# Mutating an antibody Fv against gibberellin regulated protein

The target is gibberellin regulated protein from Pentapetalae, possibly a single domain of it: MAVVELSIAGGEGSVPIAECPSACSVRCSATHHRGQCMDVCIDCCGKCLCVPSGTIGHKDECPCYRDMKTKEGLPKCP

The starting binder is an antibody Fv: VH: QVQLQQSDAELVKPGASVKISCKASGYDFDRVFMHWVKQKPEQGLEWIGYINSYIGDTKYNEKFKGKATLTADKSSSTAYMQLNSLTSEDSAVYFCKMNPEGYWGQGTTLTVSS VL: DIVMTQSQKFMSTSLGNRVSVTCKASQNVNKRVAWFQQKPGQSPKTLIYSASKRNSGVPDRFTGSGSGTDFTLTINNVQSEDLAEYFCQQHGSSPYTFGGGTKLEIK

Computed backbone of the complex, before any changes:
């Protein structure tokens, strides 16, 4: 399934930038704040070249994405 | 418009170290995973590793651990690869390449000769 | 390590023909395959990423296909400037290994 495929041997750096919108479309598909989710997810994907599988959790697949923080020190990426 | 400019060819003796640079221009350096690739004459391509320019994390092909050290300088938008303890087996053209789909540098020829 | 095998080391063709370069992965790499063109004396150029997506500026006579383990780069209406070596690479699992290359000659 998508989780296993995206996490094959470290996943980070493997997502082409052009695929960030589609990967984030999947990630953000369960929220009613989709616009906000998409904006932040695409920014995070552009820096990490990785988006965790599913709509929630699985952030250990993408440590860069998992650990990115806002200026206030809160988790940034959905 | 996007350009990866690598440092000039090097001729060095066995046992020395070299540091090859790769300057990115026309692109947001925070969105760069800089990969390094080795190509020996009439041989294939070998992936050496990458550096995530945003957070500085690296990943190496196990074959090149201890041989190559990857660094990046955000202020100059430049990635570097240092190769240590050079032998004739390290003679090759080395390329930088950004991201999985991205652009390639022009290559840096390294010649290790007695 | 995932082995990327290009069984055809050399291919020869004539202008206007259609050729297909194949690449087989030793393990499932989904669609994380790129194709590169390297002309004599030049650095590689990215043609295809994610198995089938053309990179910017690449003529549409270059097409990529495949998923899983079997991948193909197809060149339709071969032109004289297509004289090059073609490499596949998987970018899904470190180390990101390359195929051995296929040299295309134009008669």

Numbering runs sequentially along each chain. Binder residues carry VH or VL, and residues without a prefix are the target's. None of these binders has been made or tested, so every structure and binding effect is a prediction.

The site combines a loop around E12 to P16, helical residues I17 to E19, and a patch around G46 to L49. VH F33 lies between the loop and the patch, while VH R31 forms a salt bridge with D43. VL R32, VL S50 and VL K53 gather around E19. Each round is compared with the reference, the best design so far.

## Round 1: VH R31I + VL H91Y

Is the interaction likely to be reinforced by VH R31I + VL H91Y?

No, it is likely to be badly undermined. Isoleucine cannot keep the VH R31 salt bridge to D43, and tyrosine may be too large where VL H91 hydrogen-bonds to the S14 backbone and rests against P16. The variant cannot be placed reliably, so both explanations are inferences.

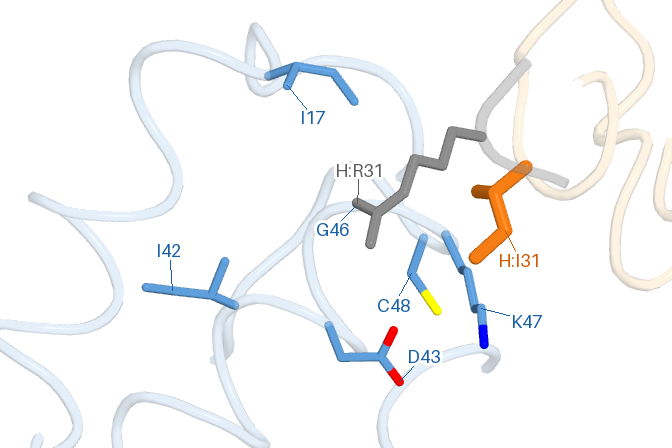
VH R31I laid onto the earlier pose near D43 and G46, with the old side chain gray, the new one orange and target residues blue. Throughout, dashed lines are the polar contacts of just the one model drawn; a bond that most other predictions lack is treated as absent in the text.

## Round 2: VH F33I + VH Y50E

Does VH F33I + VH Y50E bring a gain in affinity?

No, predicted affinity drops sharply, and the binding position becomes uncertain. In CDR-H1, the VH F33 ring covers E12, G13, C48 and L49, a span isoleucine may not match. VH Y50 only grazes E12, but a glutamate there could repel it.

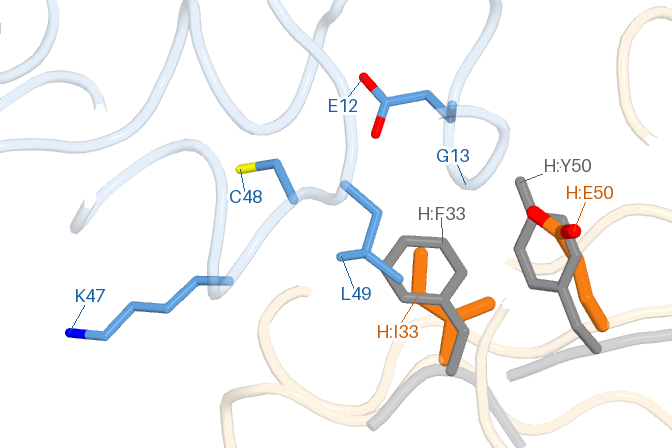
VH F33I + VH Y50E beside E12, G13, C48 and L49.

## Round 3: VH Y50F

Does binding get worse or better with VH Y50F?

Most likely neither, and the reference stays. Either ring at this CDR-H2 position just brushes E12, which suggests that the hydroxyl adds little. In this variant, VH D57 also sits near E12, bringing two negative charges together.

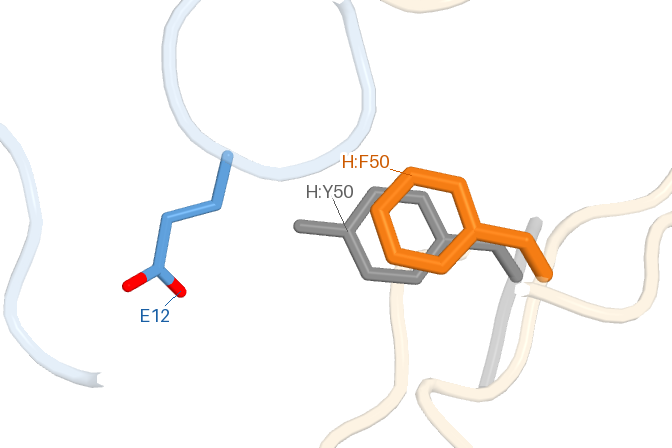
VH Y50F beside E12.

## Round 4: VH D57S + VL S94A

Is VH D57S + VL S94A worth making?

Probably, yes. A gain in binding is predicted, and the pair is carried forward in the new reference. Neither position holds a lasting contact with the target, before or after. Removing a negative charge near E12 may ease repulsion, but neither mutation is tried alone.

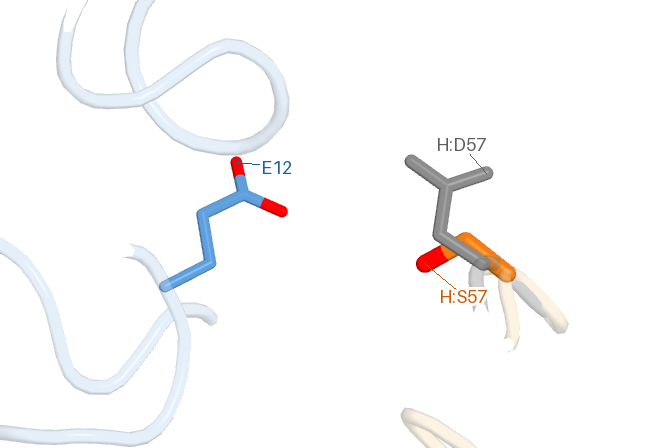
VH D57S with E12.

## Round 5: VH R31N

How is binding affected by VH R31N?

It isn't, really, according to the prediction, so the mutation is not kept. Asparagine gives up the D43 salt bridge but still meets G46 and also touches I17. Elsewhere, VH N52 gains a hydrogen bond to the K47 backbone, while VL K53 loses its packing against E19. These changes may cancel out.

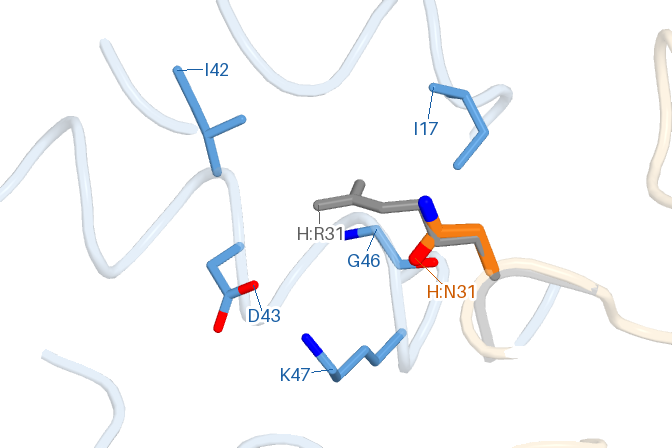
VH R31N near I17, D43 and G46.

## Round 6: VH F33V + VL Y49F

Is VH F33V + VL Y49F likely to strengthen the interaction?

No, it probably weakens it. Valine keeps the VH F33 contacts with E12 and G13 but no longer reaches C48 or L49. The framework residue VL Y49 loses P16 on becoming phenylalanine. The binder shifts and finds other contacts, including VH P100 with P16, which apparently fail to compensate.

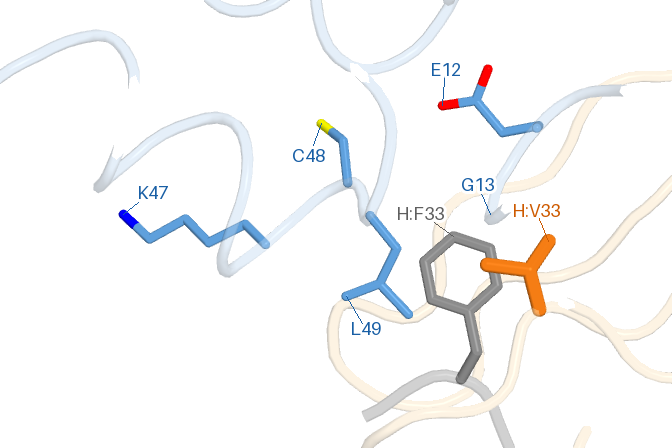
VH F33V with E12, G13, C48 and L49.

## Round 7: VH F33T

Is VH F33T a gain-of-affinity mutation?

No, it greatly reduces predicted affinity, and no dependable complex emerges. This single mutation isolates the importance of VH F33. Small, polar threonine probably cannot replace the broad nonpolar face that links E12 and G13 with C48 and L49.

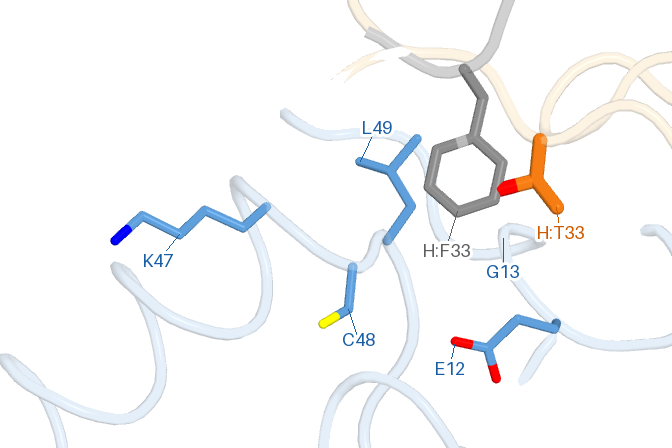
VH F33T among E12, G13, C48 and L49.

## Round 8: VH Y27I + VH F33N

Is binding better or worse with VH Y27I + VH F33N?

Much worse, most likely. Asparagine retains only L49 from the surface VH F33 covers, and isoleucine loses the faint touch of VH Y27 on I17. New contacts from VH N52 to K47 and VL Y49 to A18 bring no rescue. Given round 7, the missing VH F33 ring is the likelier cause.

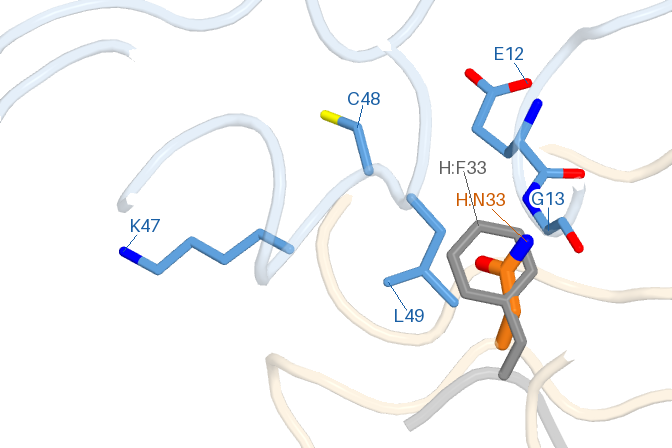
VH F33N near E12, G13, C48 and L49.

## Round 9: VL Y49M

Would VL Y49M be worthwhile?

Probably not, as binding is predicted to fall. Flexible methionine does not hold the tyrosine's contact with P16, and the binder moves. VH P100 picks up V15 and P16, but VH Y54 loses M68, VH I55 loses C64 and VH N99 loses L49. This framework tyrosine may therefore help orient the whole Fv.

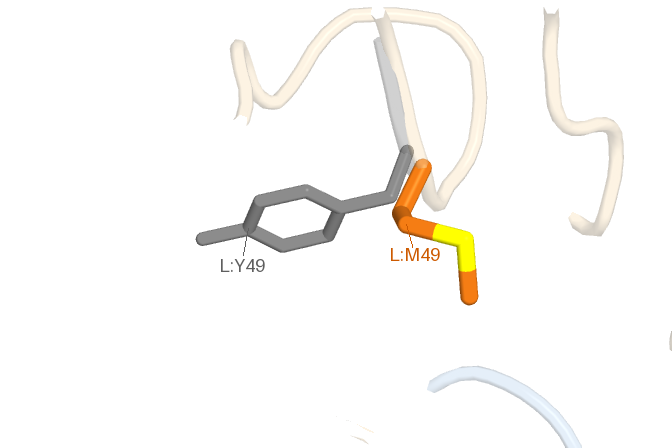
VL Y49M, with the old binder laid onto the new pose and no target residue near enough to draw.

## Round 10: VH F33I + VH G102E

How does VH F33I + VH G102E affect binding?

Very negatively, in the prediction, with no trustworthy placement on the target. Isoleucine again removes the ring that spans G13 and L49. VH G102 in CDR-H3 has no regular partner, but glutamate adds bulk and charge that could disturb that loop.

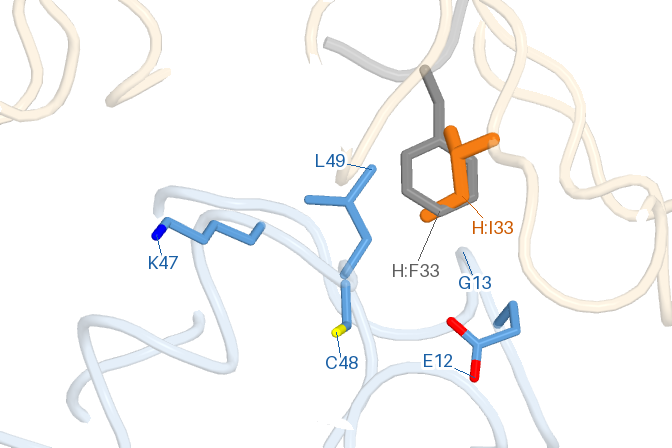
VH F33I beside E12, G13, C48 and L49.

## Round 11: VH N99Y + VL S50F

Is the interaction likely to be reinforced by VH N99Y + VL S50F?

No, it is likely to be severely weakened. In the reference, VH N99 leans against L49 and VL S50 hydrogen-bonds to E19. Phenylalanine cannot make that bond, and both new rings may crowd the interface, although the variant's arrangement is too uncertain to show this.

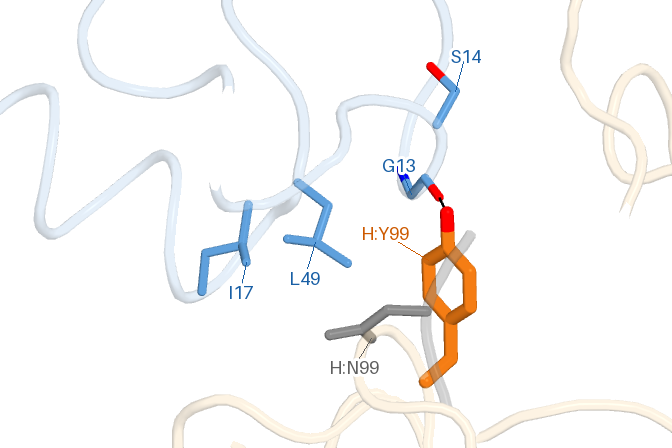
VH N99Y with G13, S14, I17 and L49.

## Round 12: VH R31I + VH F33L

Does VH R31I + VH F33L raise affinity?

No, computed affinity falls steeply, and the Fv finds no convincing position. The pair removes both the charge that meets D43 and the ring over C48 and L49. Leucine is hydrophobic, but its branched shape may be a poor substitute for a flat ring.

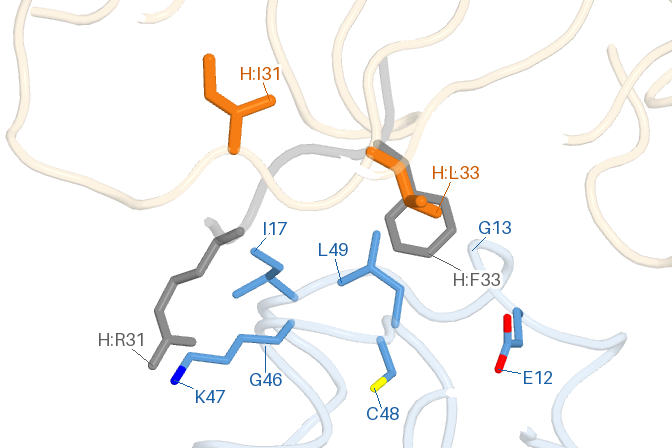
VH R31I + VH F33L laid onto the earlier pose near G13, G46 and L49.

## Round 13: VL Y96S

Does binding get worse or better with VL Y96S?

Most likely neither, so the reference stands. Serine loses the hydrogen bond from this CDR-L3 tyrosine to the E12 backbone, and VL H91 lets go of S14 and P16. The contacts do not explain why these losses are tolerated.

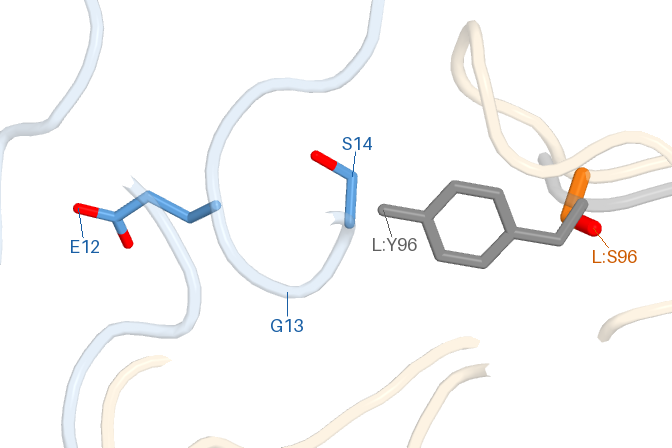
VL Y96S near E12, G13 and S14.

## Round 14: VH I55N

Is VH I55N worth making?

Probably, yes. Stronger binding is predicted, and this variant becomes the reference. The CDR-H2 isoleucine sits against C64, whereas asparagine only skims it. VL R32 gains contact with S14 and VL H91 loses P16. A polar side chain may suit this spot, but the contacts offer no clear reason for the gain.

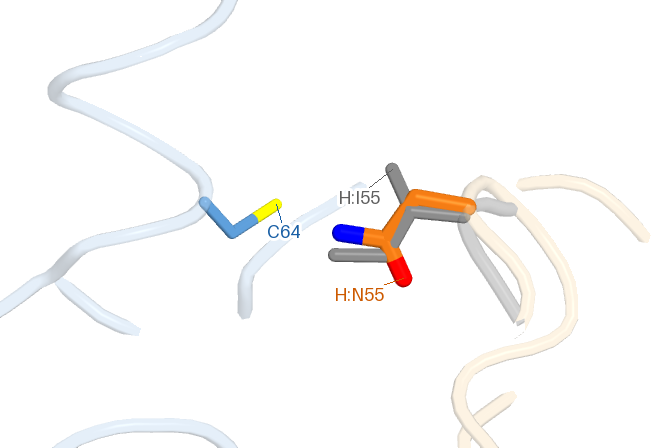
VH I55N beside C64.

## Round 15: VH R31N + VL Y96D

How is binding affected by VH R31N + VL Y96D?

Positively, by prediction, and both mutations join the reference. Going into this round, VH R31 touches I17 and G46 without the D43 salt bridge. Asparagine keeps both contacts and adds a hydrogen bond to the G46 backbone, while VH N52 bonds to the K47 backbone.

In VL, aspartate drops the tyrosine's marginal contacts with G10 and E12, and VL R32 leaves S14. The new hydrogen bonds may help, but VH R31N alone is neutral on the earlier background of round 5, so neither mutation can take sole credit.

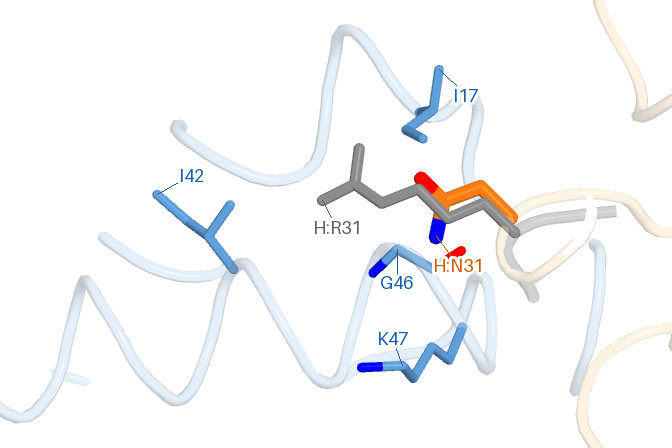
VH R31N with I17, G46 and K47.

## Round 16: VH N31G + VH F33L

Is VH N31G + VH F33L likely to strengthen the interaction?

No, a large loss is expected, and the complex cannot be modelled with confidence. Glycine strips away the VH N31 side chain that lies against I17 and G46, and it may loosen CDR-H1. Leucine removes the aromatic ring from the same loop.

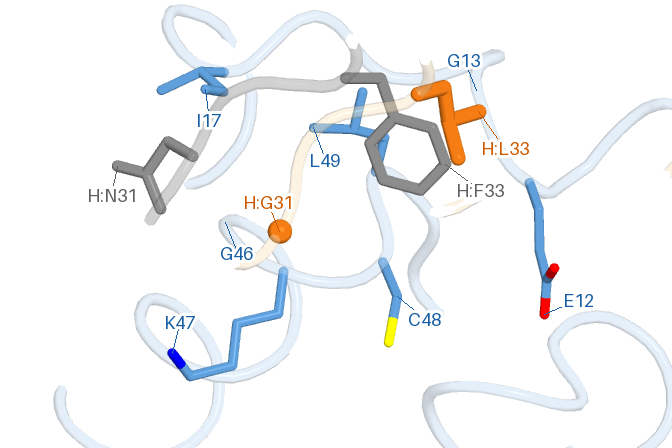
VH N31G + VH F33L near G13, I17, G46 and L49.

## Round 17: VH F33L + VH E101Q

Is VH F33L + VH E101Q a gain-of-affinity pair?

No, predicted affinity is far lower, with no reliable binding geometry. VH E101 in CDR-H3 lies against P16 and hydrogen-bonds to the I17 backbone, where neutral glutamine may be a weaker partner. Losing the VH F33 ring could also account for the drop by itself.

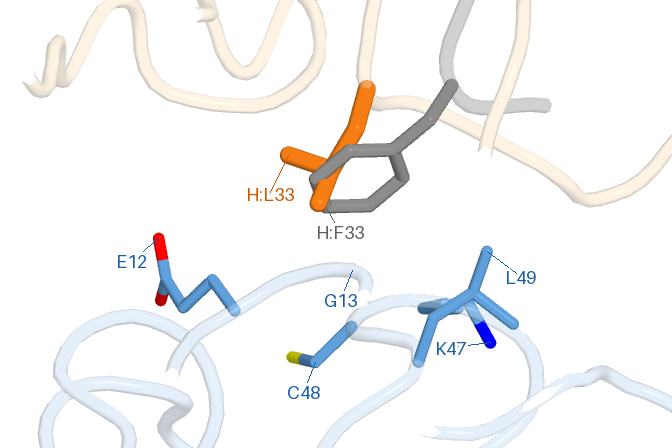
VH F33L with E12, G13, C48 and L49.

## Round 18: VH N99I + VL R32Y

Is binding better or worse with VH N99I + VL R32Y?

Far worse, most likely. VL R32 in CDR-L1 hydrogen-bonds to the A9 backbone and forms a salt bridge with E19, which uncharged tyrosine cannot reproduce. Branched isoleucine may also fit poorly where VH N99 meets L49. The variant's own contacts remain uncertain.

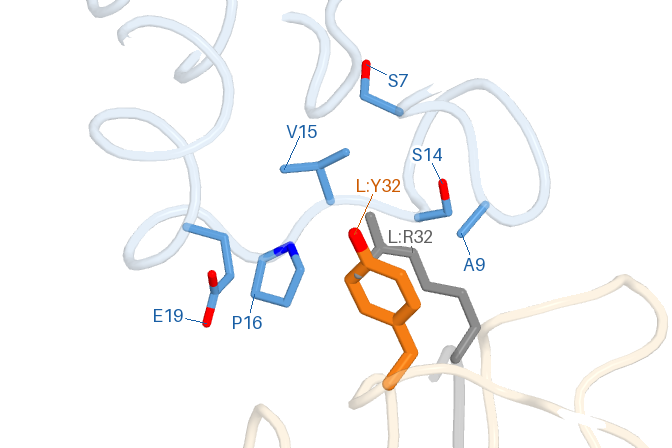
VL R32Y near A9, V15 and E19.

## VH R31N + VH I55N + VH D57S + VL S94A + VL Y96D

The best design overall is the reference from round 15: VH: QVQLQQSDAELVKPGASVKISCKASGYDFDNVFMHWVKQKPEQGLEWIGYINSYNGSTKYNEKFKGKATLTADKSSSTAYMQLNSLTSEDSAVYFCKMNPEGYWGQGTTLTVSS VL: DIVMTQSQKFMSTSLGNRVSVTCKASQNVNKRVAWFQQKPGQSPKTLIYSASKRNSGVPDRFTGSGSGTDFTLTINNVQSEDLAEYFCQQHGSAPDTFGGGTKLEIK

It combines the mutations of rounds 4, 14 and 15. Its interface is modelled with confidence, and it is predicted to bind far better than the starting Fv.

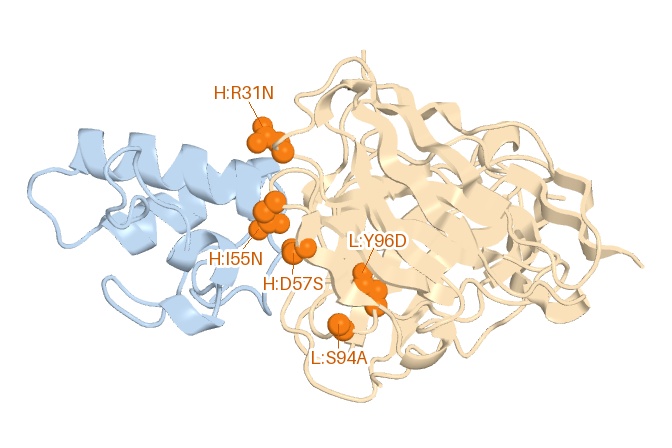
The final complex, with the target pale blue, the binder pale orange and the mutated side chains as orange spheres.

What does this target want from a binder?

The predictions most clearly favor the flat aromatic ring of VH F33 across E12, G13, C48 and L49. Every variant that replaces it fares worse. They also favor tyrosine at VL 49 against P16, and the final design meets E19 with positive VL R32 and VL K53 and the small hydroxyl side chain of VL S50.

Much of the remaining interface pairs polar residues with the target's backbone: VH N31 with G46, VH N52 with K47, VH E101 with I17 and VL H91 with S14. VH Y54 adds a ring against K47 and M68. Away from these contacts, the predictions favor asparagine at VH 55 and, as a pair, serine at VH 57 with alanine at VL 94. VL 96 can do without its ring.

The predictions argue against shrinking VH F33 or replacing VL Y49. Bulky replacements for VH N99, VL S50 or VL H91, and removal of the charge on VL R32 or VH E101, also look risky, although that evidence comes only from paired mutations.